The target is a bacterial toxin of the HicA family, from a type II toxin-antitoxin system. Its sequence is: MRSYSSREVIKILKADGWYEVHCVGDHHQFKHPTKKGRVTVPHPVKDVTQFVLKHISEQSGIVFT

The site spans a helical segment, neighbouring strands and loops. The binder is an antibody Fv, which starts as: VH: QVQLQQSGPELVRPGVSVKISCKGSGYNFTVSGMHWVKQSHAESLEWIGVIYPSDGLANYNQKFKDKATMTVDISSSTAYLELARLTSEDSAIYYCARFDSGTSGGDYWGQGTLVTVSS VL: DIVMTQTPKFLLVSAGDKVTITCKASQSILDALTWYQQKPGQSPKLLIYYADERYAGVPDRFTGSGYGTDFTFTISTVQAEDLAVYFCQQYLLGRYTFGGGTKVEIK

Co-folded model of the target and the binder:
Amino acid sequence: MRSYSSREVIKILKADGWYEVHCVGDHHQFKHPTKKGRVTVPHPVKDVTQFVLKHISEQSGIVFT
Amino acid sequence: QVQLQQSGPELVRPGVSVKISCKGSGYNFTVSGMHWVKQSHAESLEWIGVIYPSDGLANYNQKFKDKATMTVDISSSTAYLELARLTSEDSAIYYCARFDSGTSGGDYWGQGTLVTVSS
Amino acid sequence: DIVMTQTPKFLLVSAGDKVTITCKASQSILDALTWYQQKPGQSPKLLIYYADERYAGVPDRFTGSGYGTDFTFTISTVQAEDLAVYFCQQYLLGRYTFGGGTKVEIK
């Protein structure tokens, strides 16, 4: 499993149609116009941990490989 | 329909291990994380961790890192919780729960497995 | 780790009363908060997700509100079948913490 930066994660989310709605501290929250739920990304982070990435994957439905 | 069926109650002596099973049915076992939760008292729920059946990745509450081992068997759609070196403080009801991606909450829970550690 | 402080620990109320339960997070969790109901002898049941959204089939007397650190769960007119322990749970960034629980008893 390769490492992802928070910048890369956000770029992938935006490409899938997620848009930022809130930011509190380093926690950026995203919504999607047609998908239910929220996605939260810690930013800036050089290497998003595999556990956080797995949680983001579950929230977004996006597979990170 | 989604169902989580846990193994039966355990009565054990201090110092041994137990392994609790949680069989999932009625959904795709590999797309959802399986959570384990300890209930010591009616007013005490503690998150043990989550295991992702797709790749076996397990994220533990630090409190349980040296106590609990979570595993899965995809072929039988079964999650396992192993508790080591049991003491009376490990006596509790242990739940498995599937957390839904849309709500990020536990929408289906097993019936609970009572573990009693007695001398 | 994020600590969830849930108050009160216990409520004794009459049917028809309003119940208010509070959870306070040690740091902002945005709206990453779930409320559960656990009736005697049962597994927990999901009531409210994302702090204020009702799970399917949950009666509208159950409501949640809050954002950031301060969250409130309300039963507008409590009924006898609402006797339970109620828990909040935060899940920011995939790490999960329960509140200490609130036991609600009906006179």

All structures and binding effects described here are calculated, and none is measured. Numbering runs sequentially along each chain, with antibody residues marked heavy or light. Each round tests one mutation against the baseline, the best design up to that point.

In round 1, with light L92Q, predicted binding gets much worse. Light Leu92 in CDR-L3 rests against target His27. Glutamine keeps that contact and adds a hydrogen bond, but neighbouring light Leu93 loses touch with target Val52. A polar group may unsettle this hydrophobic part of the loop, although the contacts hardly explain so large a loss.

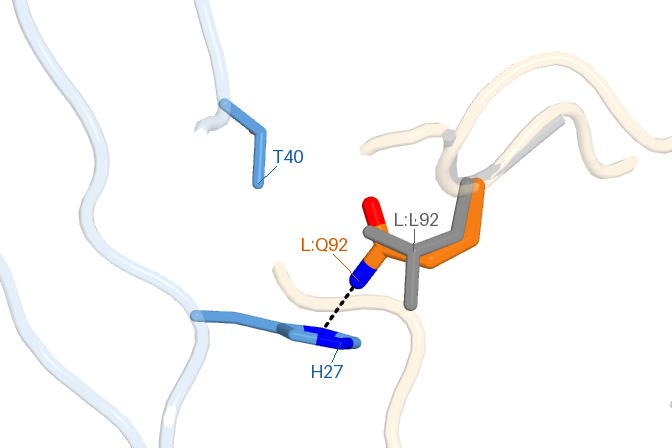
Light L92Q with target His27 and Thr40, showing the old side chain in gray, the new one in orange and target residues in blue. The close-ups each come from a single predicted structure, whose polar contacts are dashed; a bond that most other predictions lack is treated as absent in the text.

In round 2, the heavy S104R variant is predicted to underperform the baseline. The CDR-H3 serine only grazes target Gln59, whereas arginine lies against target His55 and Glu58, forming a hydrogen bond and a salt bridge, respectively. Heavy Tyr52 also engages target Glu58, while heavy Ser101 loses it. The new bonds may not repay the cost of desolvating and immobilizing a long, charged side chain.

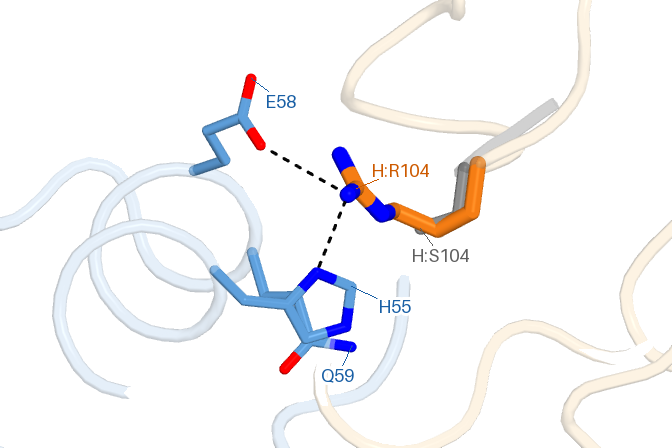
Heavy S104R with target His55, Glu58 and Gln59.

In round 3, the predicted affinity for heavy Y52R is severely compromised. The CDR-H2 tyrosine packs against target Lys54, and with arginine the complex cannot be modelled reliably. Replacing an aromatic surface with a positive charge beside a lysine is a plausible cause.

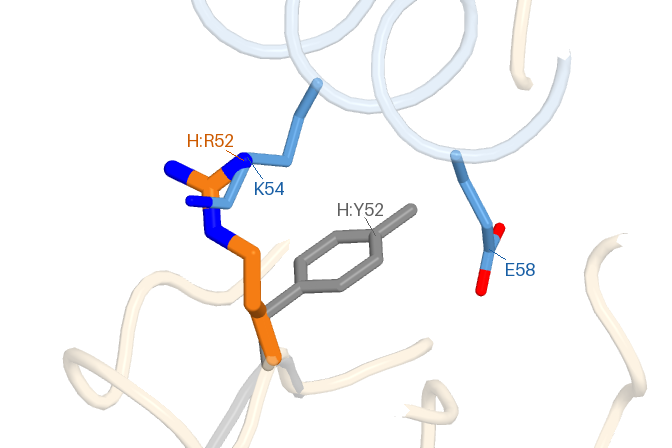
Heavy Y52R, laid onto the earlier design's pose, with target Lys54 and Glu58.

In the light L30E variant of round 4, the modelled interaction is greatly weakened. Light Leu30 in CDR-L1 covers target Val24 and Gln29, while the glutamate has no dependable placement. A carboxylate is probably a poor substitute against the nonpolar valine.

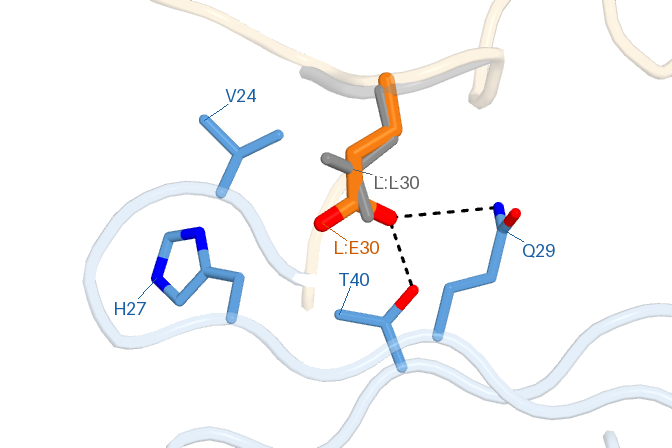
Light L30E with target Val24, His27, Gln29 and Thr40.

With heavy S54E in round 5, predicted binding stays about where it was. Both serine and glutamate at this CDR-H2 position merely brush target Lys54. No salt bridge forms, which suggests that a nearby opposite charge is of little use without suitable geometry.

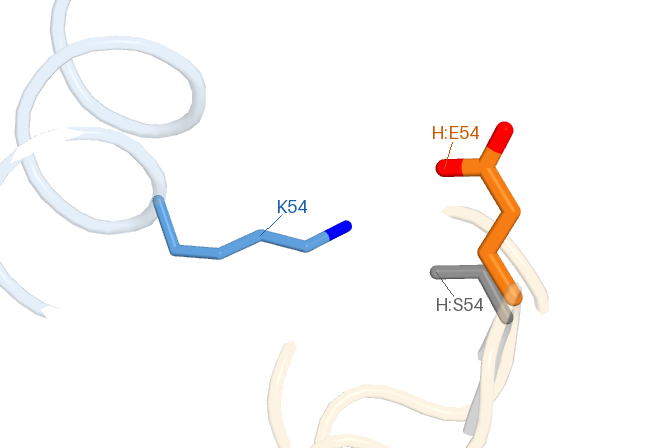
Heavy S54E with target Lys54.

In round 6, the heavy N59I variant falls far below the baseline in predicted binding. Isoleucine packs against target Phe51, as the CDR-H2 asparagine does, and the phenyl ring gains light Arg95 as a partner while losing heavy Leu57. A hydrophobic residue would seem to suit this spot, so the contacts offer no clear explanation. Branching near the backbone or loss of the amide may be responsible.

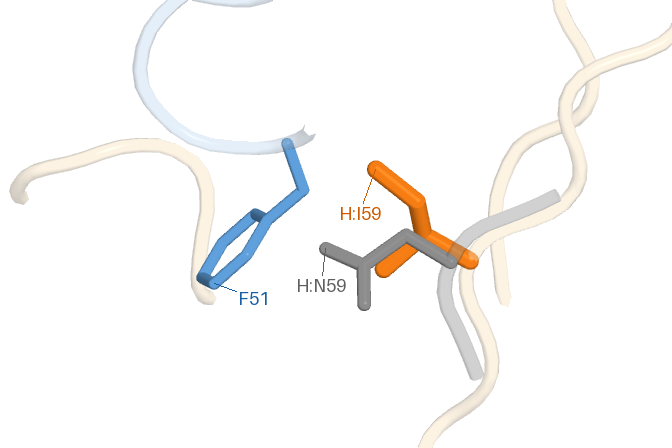
Heavy N59I with target Phe51.

In round 7, the expected affinity for light Y91R is essentially unaltered. The CDR-L3 tyrosine sits at the fringe of target His55 and Gln59. The variant makes a backbone hydrogen bond with that histidine but loses the contact between light Leu93 and target Val52, and these changes may offset each other.

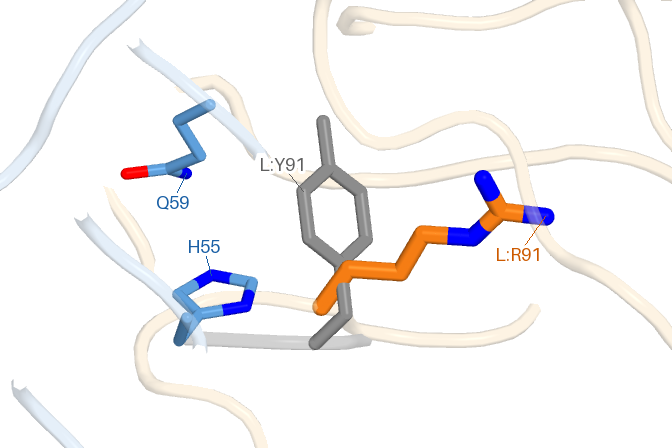
Light Y91R with target His55 and Gln59.

In the heavy D55E variant of round 8, the predicted interaction is preserved. The CDR-H2 aspartate forms a salt bridge with target Lys54, which the longer glutamate retains with some added packing. Heavy Tyr52 also packs against and hydrogen-bonds to target Glu58. The two acids appear to do much the same job.

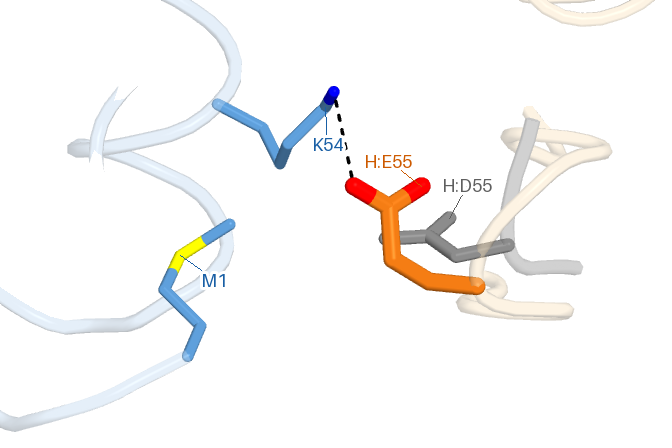
Heavy D55E with target Met1 and Lys54.

When it comes to heavy F99Y in round 9, computed binding remains much the same. Either ring at this CDR-H3 position makes only marginal contact with target Glu58, and the added hydroxyl finds no partner on the target.

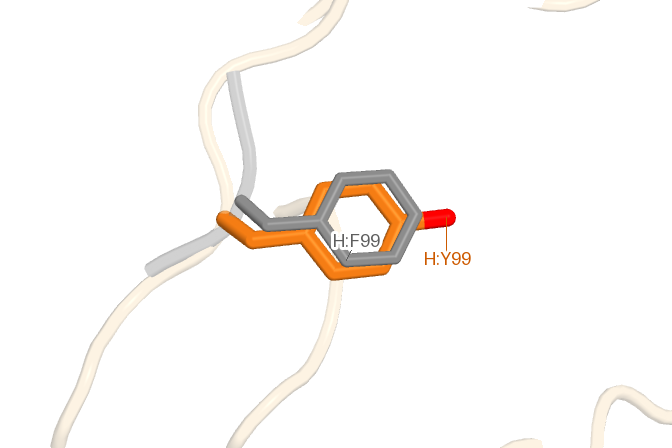
Heavy F99Y, with no target residue close enough to be drawn.

In round 10, the light L93K variant is predicted to bind far less well than the baseline. Light Leu93 in CDR-L3 nestles among target His27, Thr40, Pro42 and Val52, and lysine yields no trustworthy model of the complex. This largely nonpolar patch probably cannot compensate for burying a charge.

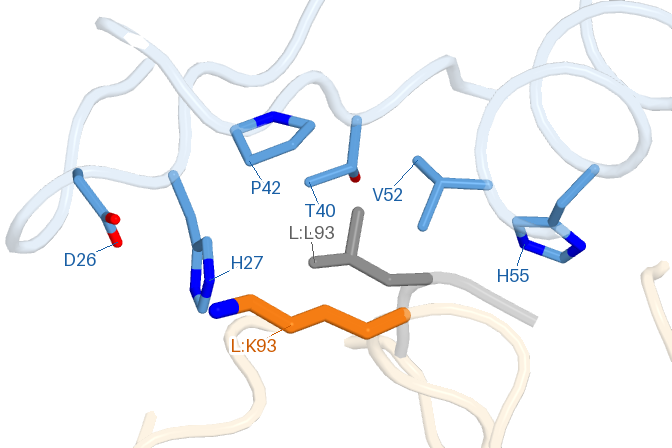
Light L93K, laid onto the earlier design's pose, with target Asp26, His27, Thr40, Pro42, Val52 and His55.

In round 11, the predicted affinity for heavy L57E is improved. The CDR-H2 leucine lies against target Gln50, Phe51 and Lys54, whereas glutamate only skims target Met1 and Lys54. Meanwhile, heavy Trp47 in the framework packs against target Phe51, heavy Asn59 hydrogen-bonds to that residue's backbone, and heavy Tyr52 replaces heavy Ser101 against target Glu58. The benefit therefore seems indirect, perhaps because the target helix settles better without the leucine. This variant becomes the baseline.

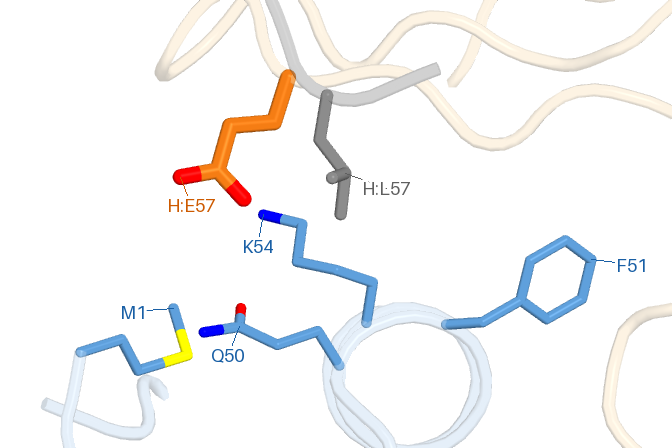
Heavy L57E with target Met1, Gln50, Phe51 and Lys54.

In the heavy D55Y variant of round 12, the modelled interaction is strengthened. The aspartate's salt bridge to target Lys54 disappears, but tyrosine reaches target Met1 and Ser57, hydrogen-bonding to the serine and to the backbone of target Phe64. Heavy Glu57 takes over the salt bridge, and both heavy Asn59 and the heavy Ala58 backbone hydrogen-bond to the lysine. The gain may thus depend on the acid introduced in round 11, which frees this position to cover new surface. The baseline now carries both mutations.

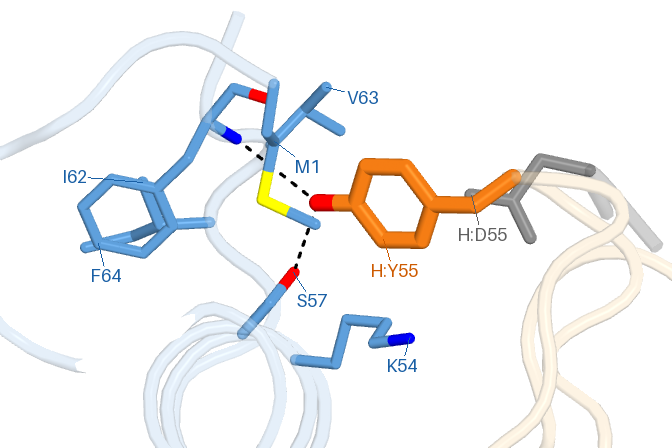
Heavy D55Y with target Met1, Lys54, Ser57, Ile62, Val63 and Phe64.

With light A32E in round 13, predicted binding gets better. The CDR-L1 alanine has no persistent contact with the target, while glutamate is long enough to hydrogen-bond to target Thr40. Filling this gap appears to outweigh the loss of packing between light Leu92 and target His27. The mutation joins the baseline.

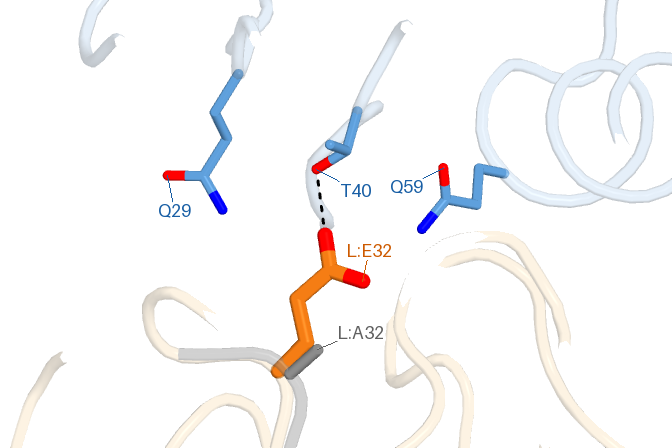
Light A32E with target Gln29, Thr40 and Gln59.

In round 14, the light E32L variant parallels the baseline in predicted binding. Leucine gives up the hydrogen bond and only lightly touches target Gln29 and Thr40, but light Leu92 returns to target His27. The hydrogen bond is apparently dispensable, so a side chain larger than alanine may matter more than its charge. The baseline keeps glutamate.

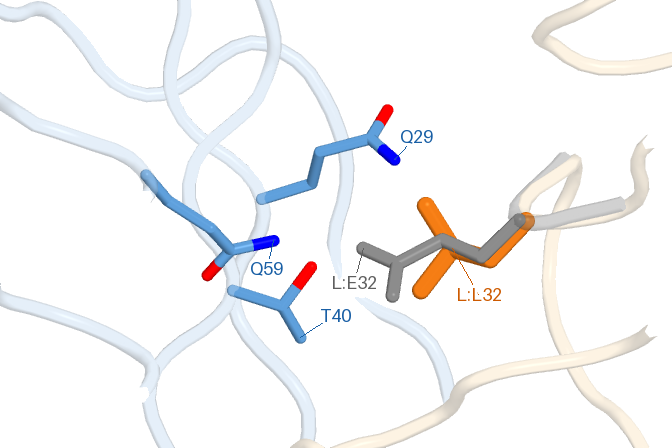
Light E32L with target Gln29, Thr40 and Gln59.

In round 15, the computed affinity for light L93R is compromised. Arginine forms a salt bridge with target Asp26 and a hydrogen bond with target His27, and light Leu92 regains contact with that histidine. However, the arginine preserves only the leucine's packing on target His27 and Pro42, abandoning Thr40 and Val52. Together with the lysine result, this suggests that nonpolar fit is worth more here than a charge pair.

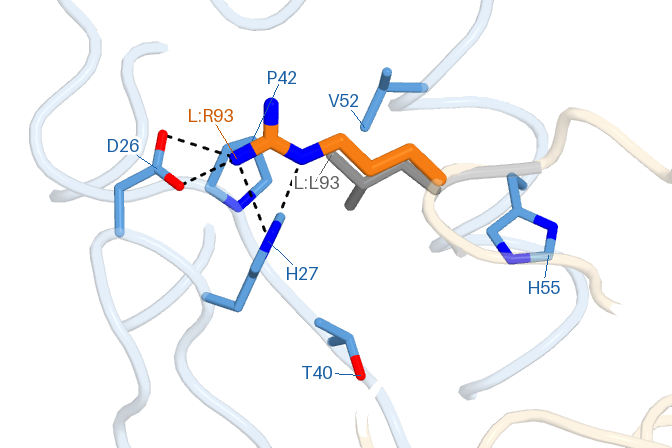
Light L93R with target Asp26, His27, Thr40, Pro42, Val52 and His55.

The best design combines heavy L57E, heavy D55Y and light A32E. It has a confidently modelled interface and is predicted to bind far better than the starting antibody. Its sequence is: VH: QVQLQQSGPELVRPGVSVKISCKGSGYNFTVSGMHWVKQSHAESLEWIGVIYPSYGEANYNQKFKDKATMTVDISSSTAYLELARLTSEDSAIYYCARFDSGTSGGDYWGQGTLVTVSS VL: DIVMTQTPKFLLVSAGDKVTITCKASQSILDELTWYQQKPGQSPKLLIYYADERYAGVPDRFTGSGYGTDFTFTISTVQAEDLAVYFCQQYLLGRYTFGGGTKVEIK

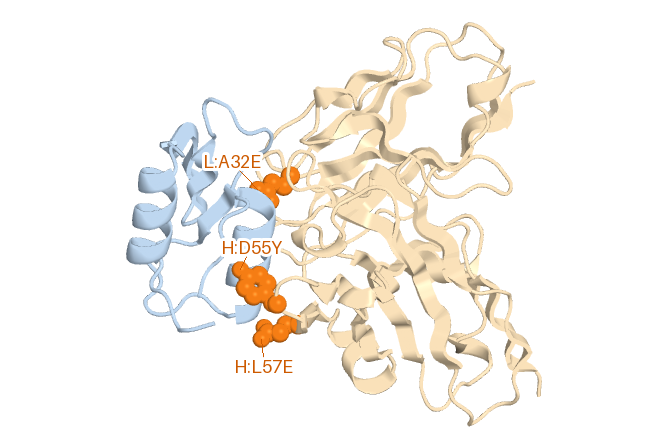
The whole final complex, with the target in pale blue, the binder in pale orange and side chains that differ from the start as orange spheres.

Against this target, the predictions favor leucines at light 30 and light 93, covering the patches around target Val24 and Pro42, supported by light Leu92. On the helix, they favor heavy Tyr52 against target Lys54 and Glu58, heavy Asn59 beside target Phe51, and an acid at heavy 57 paired with the lysine. With that acid present, tyrosine at heavy 55 extends the interface to target Met1, Ser57 and Phe64. Light 32 accepts glutamate or leucine near target Thr40. Light Asp31, light Tyr50 and light Glu53 hold target Arg38 in the final model, although they remain untested.

The changes tried at heavy 54, heavy 99 and light 91 make little predicted difference. The predictions disfavor replacing light Leu30, light Leu93 or heavy Tyr52 with the charged residues tested, as well as glutamine at light 92, isoleucine at heavy 59 and arginine at heavy 104. An added hydrogen bond or salt bridge does not by itself improve predicted binding, particularly where it displaces nonpolar packing.